The target is a putative 3-ketoacyl-acyl carrier protein reductase from leotiomyceta.

Target sequence: MTDNNIKGRLALITGASGGIGAACARDLAIRGLHLALTYWKNKNALLDVVSKIRALTPETSKLRISIHQVDLSQVDQITRLFDEIRDHHHKHIDILVSNAGYGKRIVNIWYETTRDKIIR

Starting minibinder sequence: DERRLSAFMVIPLSDPDDEALLDLVMEVAEDVFEEFKESNPDAEDVDMEFEFEGNVLTVRIVAADADEAE

The two are predicted to dock like this:
Amino acid sequence: MTDNNIKGRLALITGASGGIGAACARDLAIRGLHLALTYWKNKNALLDVVSKIRALTPETSKLRISIHQVDLSQVDQITRLFDEIRDHHHKHIDILVSNAGYGKRIVNIWYETTRDKIIR
Amino acid sequence: DERRLSAFMVIPLSDPDDEALLDLVMEVAEDVFEEFKESNPDAEDVDMEFEFEGNVLTVRIVAADADEAE
């Protein structure tokens, strides 16, 4: 199977239990991306999003989907989030959907914590 | 901004020169906007505003310009 640049890539979606975050998650899943999804307080809403995604198509039922609790206001929790994603997926993040604010903070921390790996 | 109903960012992280990722960013924004309208039928006269800042796409869903009531 040839890599068509999209399928098999990894998306991080913050605020994924909300309406827009869930829509992003579904759309990216249909396109064949693996997902790392975050929530802060409502885990059950995010679990429902995951269940619905897995029910969309045979392909989405096979996706690797990880769930992460993170307070995006806390820098050390964002660095821990990236560690959890790497440990679960063994891939770097290809695309970020920032739906709960803090988008610039997440990007800055990503650059700070992954630049040595990317450069190397 | 009182006009903004929602906002999100879509950023290609792994390769900023990857045209397929950049195309995906725009397609996701358009699909999500359509779903937002379907899920929010009371949000008549909404627009999508987007801005690239380098390879970061910022998407804002806003109330349309209906003579801003400020």
């Amino acid at each position: 199977m040839t890599d068509n640049n999209i399928k098999g890539r990894l998306a991080l979606i913050t605020g994924a239990s909300g309406g827009i975050g869930a829509a992003c998650a579904r759309d990216l899943a249909i396109r064949g991306l693996h997902l790392a999804l975050t929530y802060w307080k409502n885990k059950n809403a995010l679990l429902d999003v995951v269940s619905k995604i897995r029910a969309l198509t045979p392909e989405t039922s096979k996706l690797r989907i990880s769930i992460h609790q993170v307070d995006l206001s806390q820098v050390d929790q964002i660095t821990r989030l990236f560690d959890e994603i790497r440990d679960h997926h063994h891939k770097h993040i290809d695309i970020l959907v920032s739906n709960a604010g803090y988008g610039k903070r997440i990007v800055n921390i990503w650059y700070e914590t992954t630049r040595d790996k990317i450069i190397r | 901004d009182e006009r903004r109903l929602s906002a999100f960012m879509v950023i290609p992280l792994s390769d900023p020169d990857d045209e397929a990722l950049l195309d995906l960013v725009m397609e996701v924004a358009e699909d999500v906007f359509e779903e937002f309208k379907e899920s929010n039928p009371d949000a008549e006269d909404v627009d999508m505003e987007f801005e690239f800042e380098g390879n970061v796409l910022t998407v804002r869903i806003v109330a349309a310009d209906a003579d801003e009531a400020e």

All structures and binding effects described here are computed predictions, not experimental measurements.

The binder bearing p.Met9Thr and p.Pro12Ile is predicted to stick to the target better than the starting design. Both edits lie in the binder's first strand. Thr9 keeps the backbone hydrogen bond to target Ser98, while Ile12, like the proline, only grazes the target. Binder Asn55 gains a hydrogen bond to target Tyr111. Threonine and isoleucine both suit strands and may steady this one, although their contributions cannot be separated. This mutant becomes the running best.

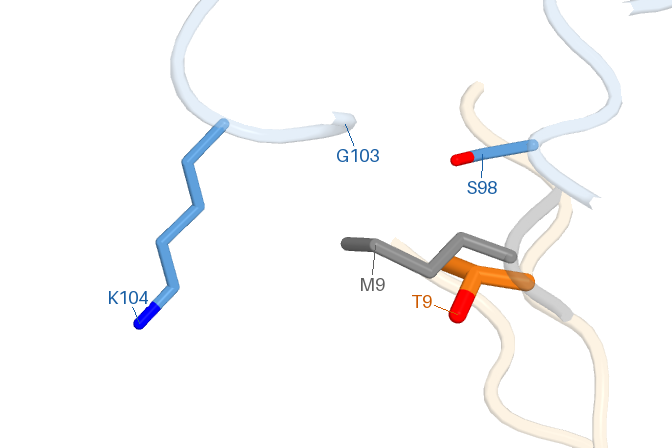
Close-up of p.Met9Thr with target Ser98, Gly103 and Lys104, showing the old side chain in gray, the new one in orange and target residues in blue. In every panel, a dashed line is a polar contact in that particular model; the discussion ignores those that don't recur across predictions.

Relative to the running best, p.Leu13Met with p.Glu27Lys seems, in the model, to leave complex formation unaffected. In the binder's loop, Met13 preserves leucine's hydrophobic contacts with target Ile93, Leu96 and Trp110 and adds Asp94 and Ile95. In the first helix, Lys27 still touches target Arg31 but cannot form the salt bridge. Binder Ser14 and Asn55 also lose hydrogen bonds, so gains and losses may cancel. Neither edit is kept.

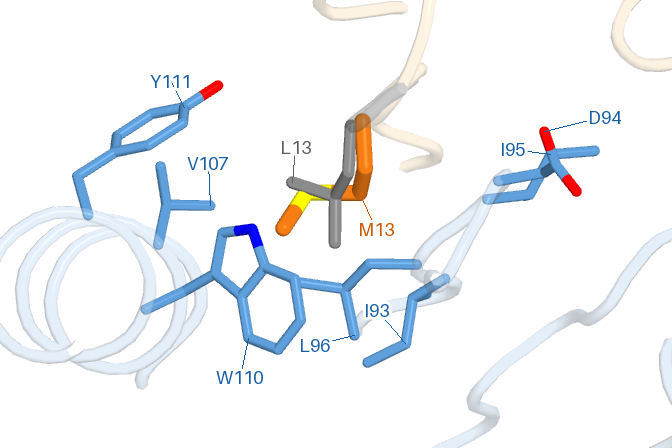
Close-up of p.Leu13Met with target Ile93 to Leu96, Val107, Trp110 and Tyr111.

What p.Asp18Glu and p.Glu35Arg do together is reduce predicted binding. Binder Asp18, in a loop, hydrogen-bonds to target Asn5 and forms a salt bridge with target Arg9, whereas the longer glutamate makes no lasting contact. On the binder's helix, Arg35 replaces a salt bridge to target Arg26 with neighboring positive charges. Either loss could be responsible, and the mutant is set aside.

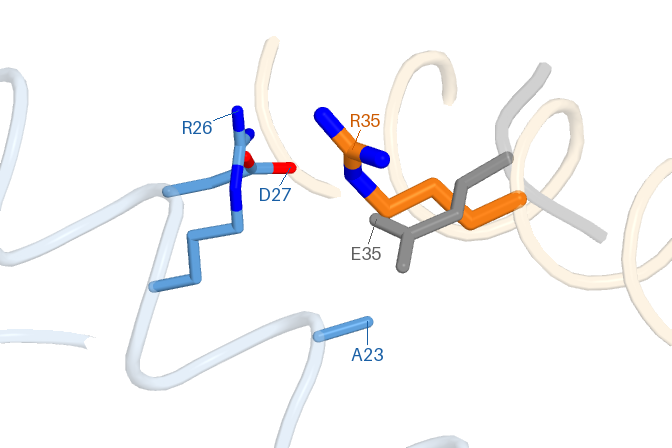
Close-up of p.Glu35Arg with target Ala23, Arg26 and Asp27.

The model says p.Ala20Glu with p.Glu35Tyr leaves the interface about as strong as before. Binder position 20, early in the first helix, exchanges contact with target Ile6 for a place beside the like-charged target Asp3. Binder Tyr35 rests on target Ala23 and gives up the bridge to Arg26. That bridge appears dispensable here, and the running best stands.

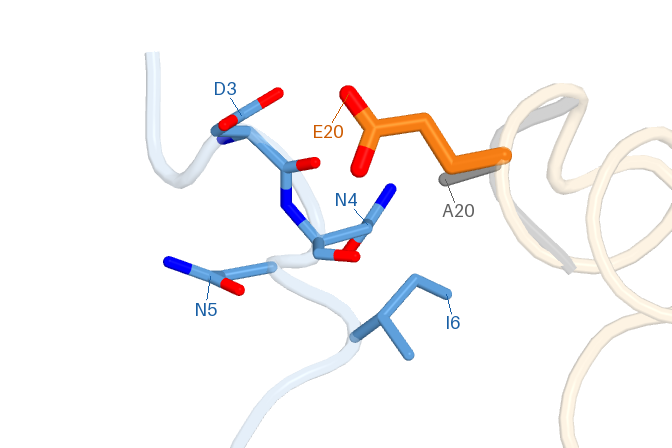
Close-up of p.Ala20Glu with target Asp3, Asn4, Asn5 and Ile6.

Under p.Glu27Pro and p.Ile61Lys, the interface is expected to become weaker. Binder Pro27 loses the salt bridge to target Arg31, while position 61, in the binder's third strand, only brushes target Ile20 with either side chain. Lysine at 27 also broke the bridge, without a net penalty, so proline's distortion of the helix or the new charge at 61 is a likelier cause. Both edits are dropped.

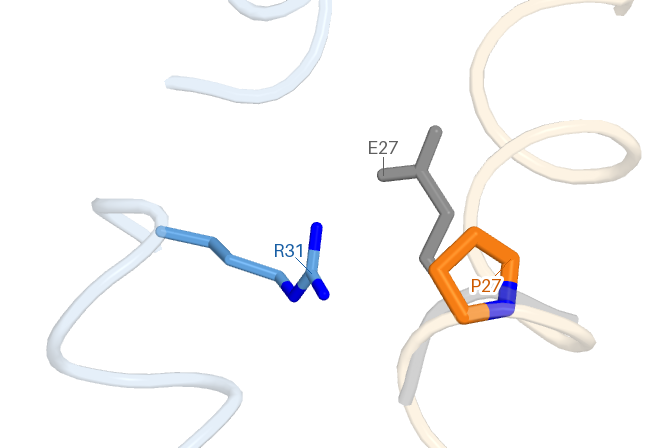
Close-up of p.Glu27Pro with target Arg31.

Following p.Phe8Tyr and p.Phe36Leu, predicted binding is greatly reduced. Binder Phe8, in the first strand, lies against target Ile20 and Cys24. Tyr8 leaves this patch, perhaps because its hydroxyl is poorly accommodated. The strand pairing slips, with target Ser98 and Leu96 now bonding to binder residues 10 and 12 instead of 9 and 11. On the binder's helix, Leu36 makes firmer contact with target Ile20, but the pair is discarded.

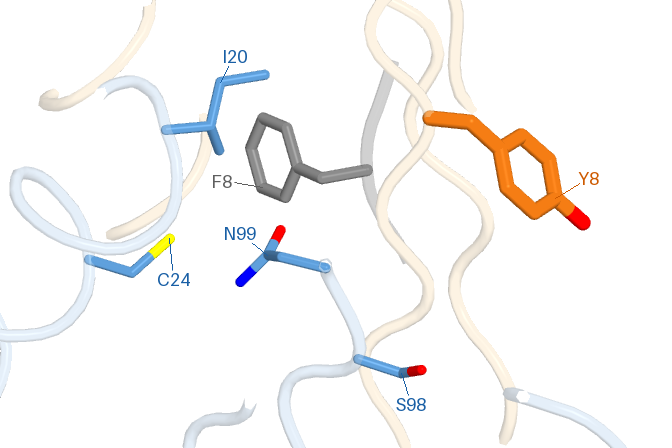
Close-up of p.Phe8Tyr with target Ile20, Cys24, Ser98 and Asn99.

The binder bearing p.Glu27Trp and p.Glu35Arg is predicted to hold the target about as well as the running best. Binder Trp27 lies against target Asp27 and Arg31, and binder Arg35 against target Arg26. Added packing may offset the lost salt bridges to both arginines. Since Arg35 is tolerated here, suspicion for the earlier decline shifts toward p.Asp18Glu. The running best is unchanged.

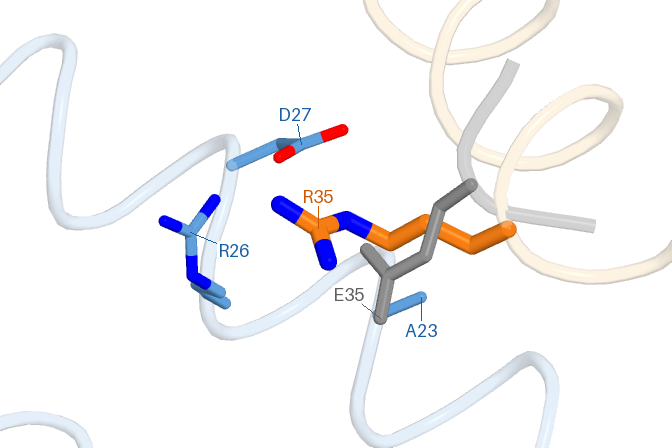
Close-up of p.Glu35Arg with target Ala23, Arg26 and Asp27.

Relative to the running best, p.Leu24Lys with p.Val32Lys seems to strongly disfavor predicted complex formation. Binder Leu24 normally nestles among target Ile6, Leu28, Leu33 and Ile95, and binder Val32 against target Ile20, Ala23 and Cys24. The mutant cannot be placed reliably, so its contacts are unknown. Burying charges on this hydrophobic helix face is presumably costly, and neither edit is retained.

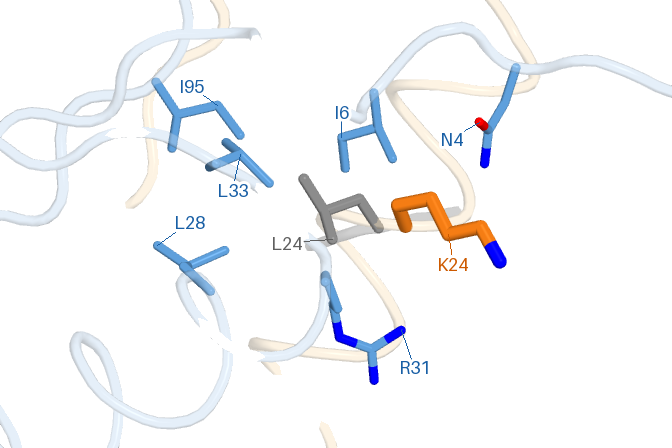
Close-up of p.Leu24Lys with target Asn4, Ile6, Leu28, Arg31, Leu33 and Ile95.

The combined effect of p.Val10Ile and p.Ala20Asp is to boost predicted binding. Binder Ile10 keeps valine's contact with target Val97 and may fill the space better. Binder Asp20 retains contact with target Ile6 and adds a hydrogen bond to target Asn5, without the close approach to Asp3 seen for the longer glutamate. Either edit could supply the gain, and both enter the running best.

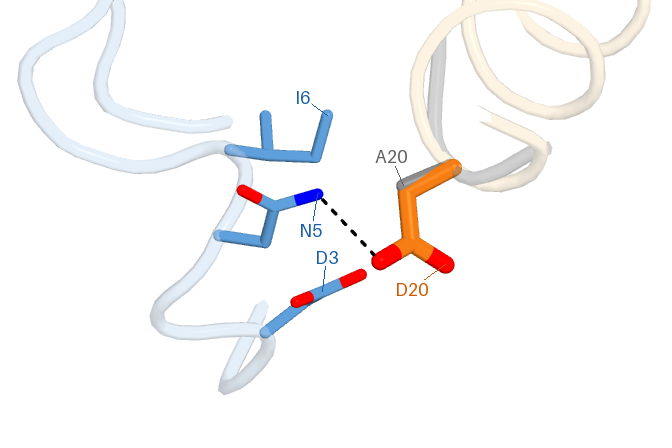
Close-up of p.Ala20Asp with target Asp3, Asn5 and Ile6.

According to the model, p.Ser39Lys with p.Ala43Leu strengthens the interface. Neither original residue has a persistent contact with the target. Binder Lys39, late in the first helix, now approaches the like-charged target Arg26, and Leu43, in the following loop, stays off the interface. The contacts do not explain the gain, which might arise within the binder itself. Both edits are carried forward.

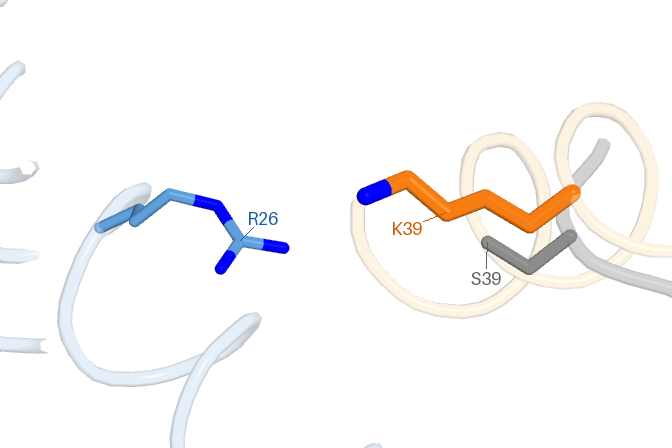
Close-up of p.Ser39Lys with target Arg26.

With p.Val25Trp and p.Phe36Leu, the interface is expected to become much weaker. Binder Val25 only skims target Ile95, whereas Trp25 presses against it and target Ile6 and Leu33. Binder Leu36 again meets target Ile20, but binder Asp18 and Asp20 lose their hydrogen bonds to target Asn5. The bulky indole may displace the helix, although p.Phe36Leu, shared with an earlier large decline, is also suspect. The mutant is not kept.

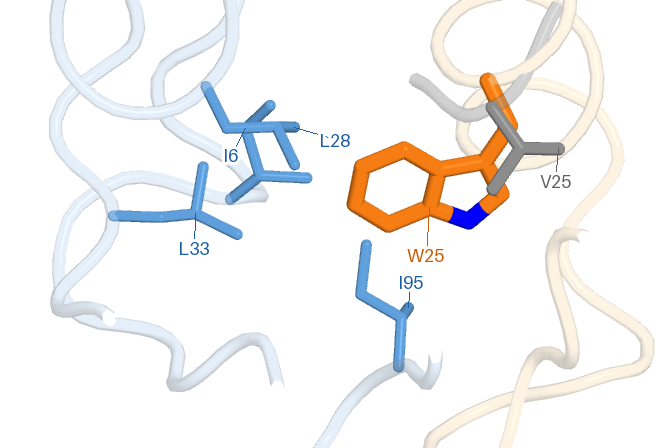
Close-up of p.Val25Trp with target Ile6, Leu28, Leu33 and Ile95.

After p.Phe8Gln and p.Glu35Asp, modelled binding is reduced. The polar Gln8 abandons target Ile20 and Cys24, and the binder's strand again slips along target Leu96 and Ser98. Binder Asp35 loses the bridge to target Arg26. Because other mutants shed that bridge without net harm, removal of the phenyl ring is the more plausible cause. The running best stands.

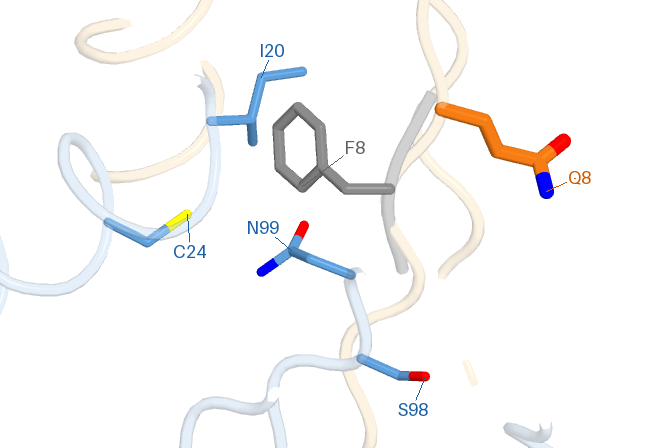
Close-up of p.Phe8Gln with target Ile20, Cys24, Ser98 and Asn99.

The binder bearing p.Asp17Glu and p.Glu35Arg is computed to stick about as well as the running best. Binder loop position 17 has no stable target contact with either acid. Binder Arg35 trades the salt bridge for packing against target Ala23 and Arg26, while binder Lys39 is no longer close to Arg26, which may ease repulsion. Neither edit is adopted.

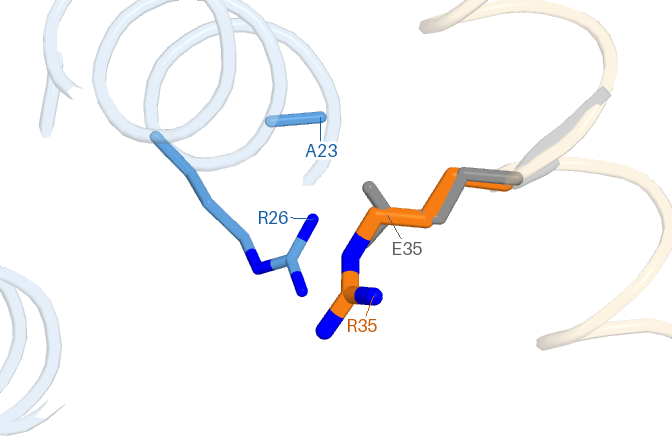
Close-up of p.Glu35Arg with target Ala23 and Arg26.

Compared with the running best, p.Phe8Ile with p.Ser14Val appears in the model to disfavor complex formation markedly. Binder Ile8 reaches target Ile20 but not Cys24. Binder Ser14 grips target Asp94 through backbone and side-chain hydrogen bonds, which Val14, lacking a hydroxyl, fails to maintain. The strand shifts, pairing binder Ile11 with target Ser98 instead of Leu96. Loosening both ends of the strand may explain this, and the edits are discarded.

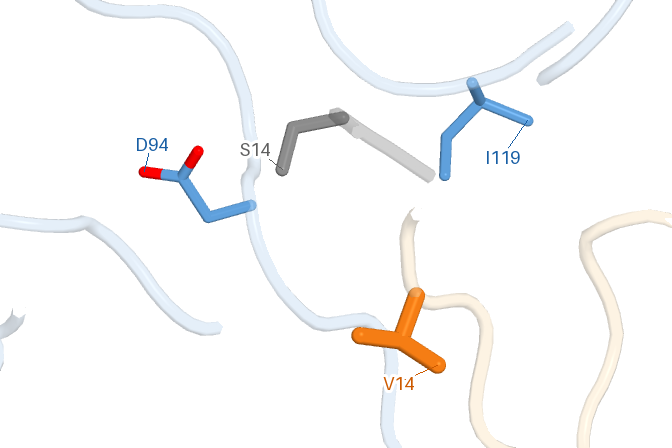
Close-up of p.Ser14Val with target Asp94 and Ile119, with the old binder superposed on the new pose.

What p.Phe8Ala and p.Asp20Ser do is sharply reduce predicted binding. Binder Ser20 reproduces aspartate's contacts with target Asn5 and Ile6, including the hydrogen bond. Binder Ala8, however, is too small to cover target Ile20 and Cys24. This points to the missing ring, although the lost charge at 20 may contribute. The running best is retained.

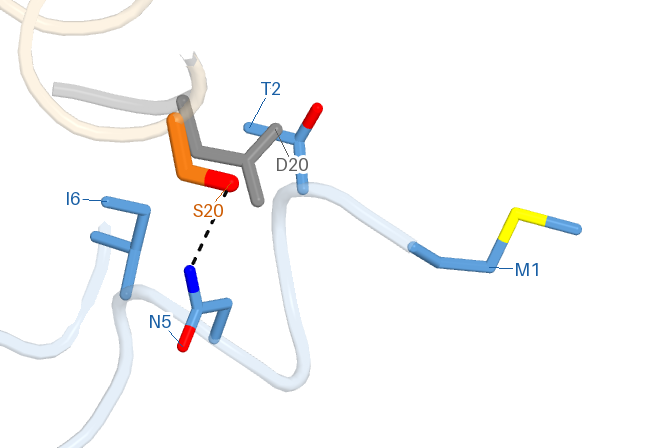
Close-up of p.Asp20Ser with target Met1, Thr2, Asn5 and Ile6.

The model says p.Val25His with p.Val28Ile greatly weakens the interface. Binder His25 loses valine's slight contact with target Ile95, binder Ile28 still meets target Leu28, and binder Ile10 separates from target Val97. These modest changes do not fully explain so large a decline, though larger side chains may crowd the junction of helix, strand and target. Neither edit is kept.

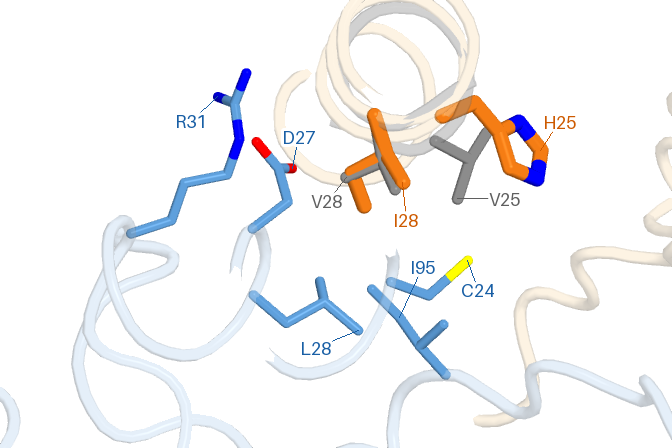
Close-up of p.Val28Ile and p.Val25His with target Cys24, Asp27, Leu28, Arg31 and Ile95.

Under p.Glu27Gly and p.Asp31Asn, the predicted interface becomes neither stronger nor weaker. Both binder salt bridges to target Arg31 disappear. In exchange, the backbone of binder Gly27 hydrogen-bonds to that arginine, and binder Asn31 replaces a like-charge encounter with target Asp27 with a hydrogen bond. These changes plausibly balance, and the running best stays.

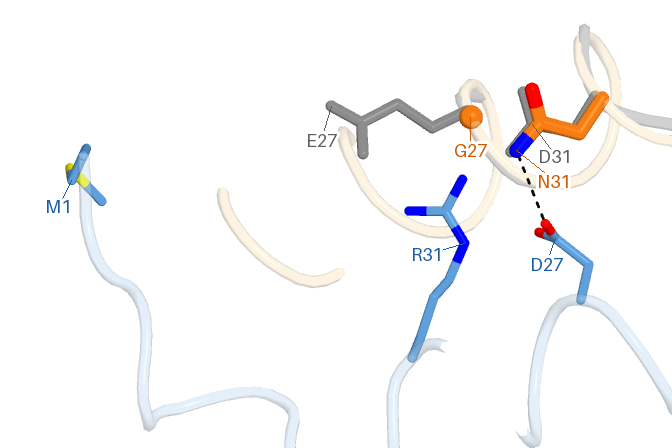
Close-up of p.Asp31Asn and p.Glu27Gly with target Met1, Asp27 and Arg31.

Following p.Ser6Tyr and p.Val28His, computed binding is reduced. Tyr6, in the binder's first strand, makes fuller contact with target Ile20. Binder His28 keeps target Leu28, reaches Cys24 and hydrogen-bonds to Asp27. However, binder Leu21 loses target Ile95, Leu24 loses target Leu28, and Asp18 loses its bond to target Asn5. The added bulk may pry the helix from its seat, and the mutant is dropped.

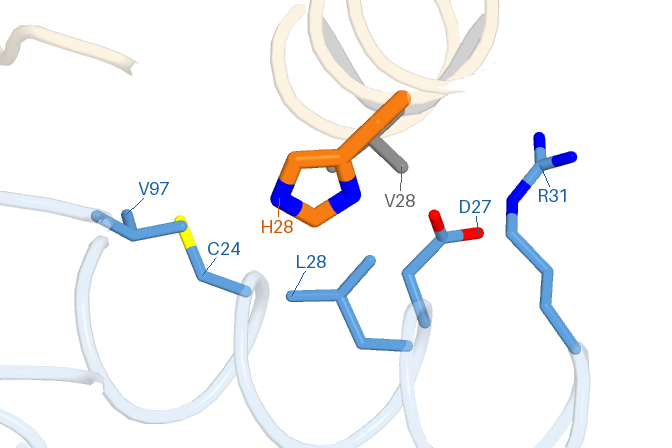
Close-up of p.Val28His with target Cys24, Asp27, Leu28, Arg31 and Val97.

The binder bearing p.Asp17Asn and p.Glu35Asp is expected to stick about as well as the running best. Binder position 17 remains off the interface, and binder Asp35 this time keeps the bridge to target Arg26 while touching Ala23. This tolerance further implicates p.Phe8Gln in the earlier mutant containing Asp35. Neither edit is carried forward.

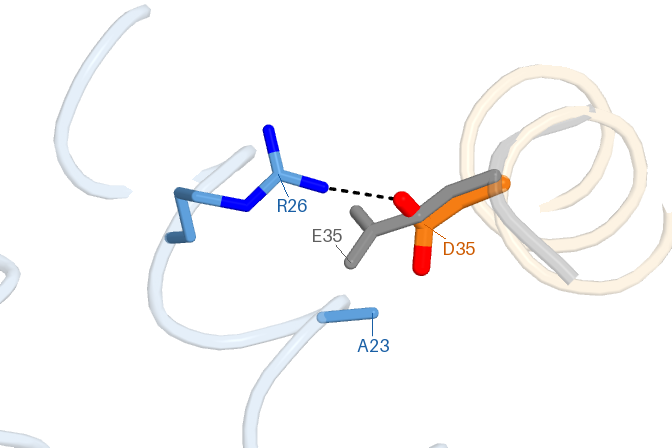
Close-up of p.Glu35Asp with target Ala23 and Arg26.

The overall best design carries p.Met9Thr, p.Val10Ile, p.Pro12Ile, p.Ala20Asp, p.Ser39Lys and p.Ala43Leu. It is predicted to bind far better than the starting design, with a confidently modelled interface.

Final sequence: DERRLSAFTIIILSDPDDEDLLDLVMEVAEDVFEEFKEKNPDLEDVDMEFEFEGNVLTVRIVAADADEAE

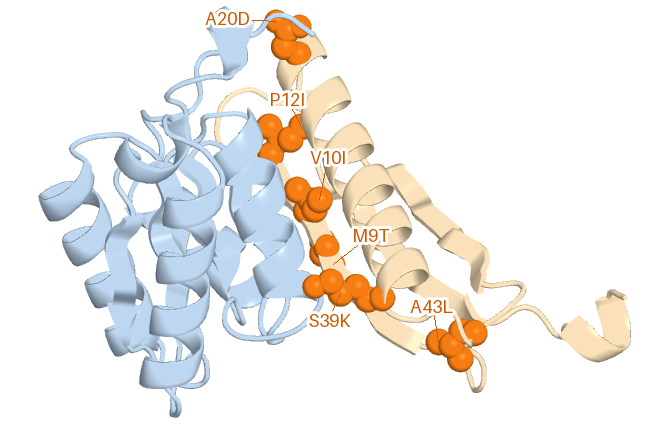
The final complex, with the target in pale blue, the binder in pale orange and side chains that differ from the start as orange spheres.

The predictions favor a binder whose strand pairs in register with target Leu96 and Ser98, with β-branched residues at binder positions 9 to 12. At one end, Phe8 covers target Ile20 and Cys24, and every mutant replacing it fares worse. At the other, leucine or methionine at 13 meets target Ile93, Leu96 and Trp110, and Ser14 bonds to target Asp94. On the binder's helix, the predictions favor hydrophobic Leu24, Val28 and Val32 against the target's nonpolar surface, with short aspartates at 18 and 20 facing target Asn5 and, for Asp18, Arg9. Binder Lys39 and Leu43 are favored as a pair for unclear reasons, while positions 17, 27, 31 and 35 accept some variation. Although no edit is tested alone, the predictions argue against charges at 24 and 32, larger residues at 25 and 28, proline within the helix, and leucine in place of Phe36.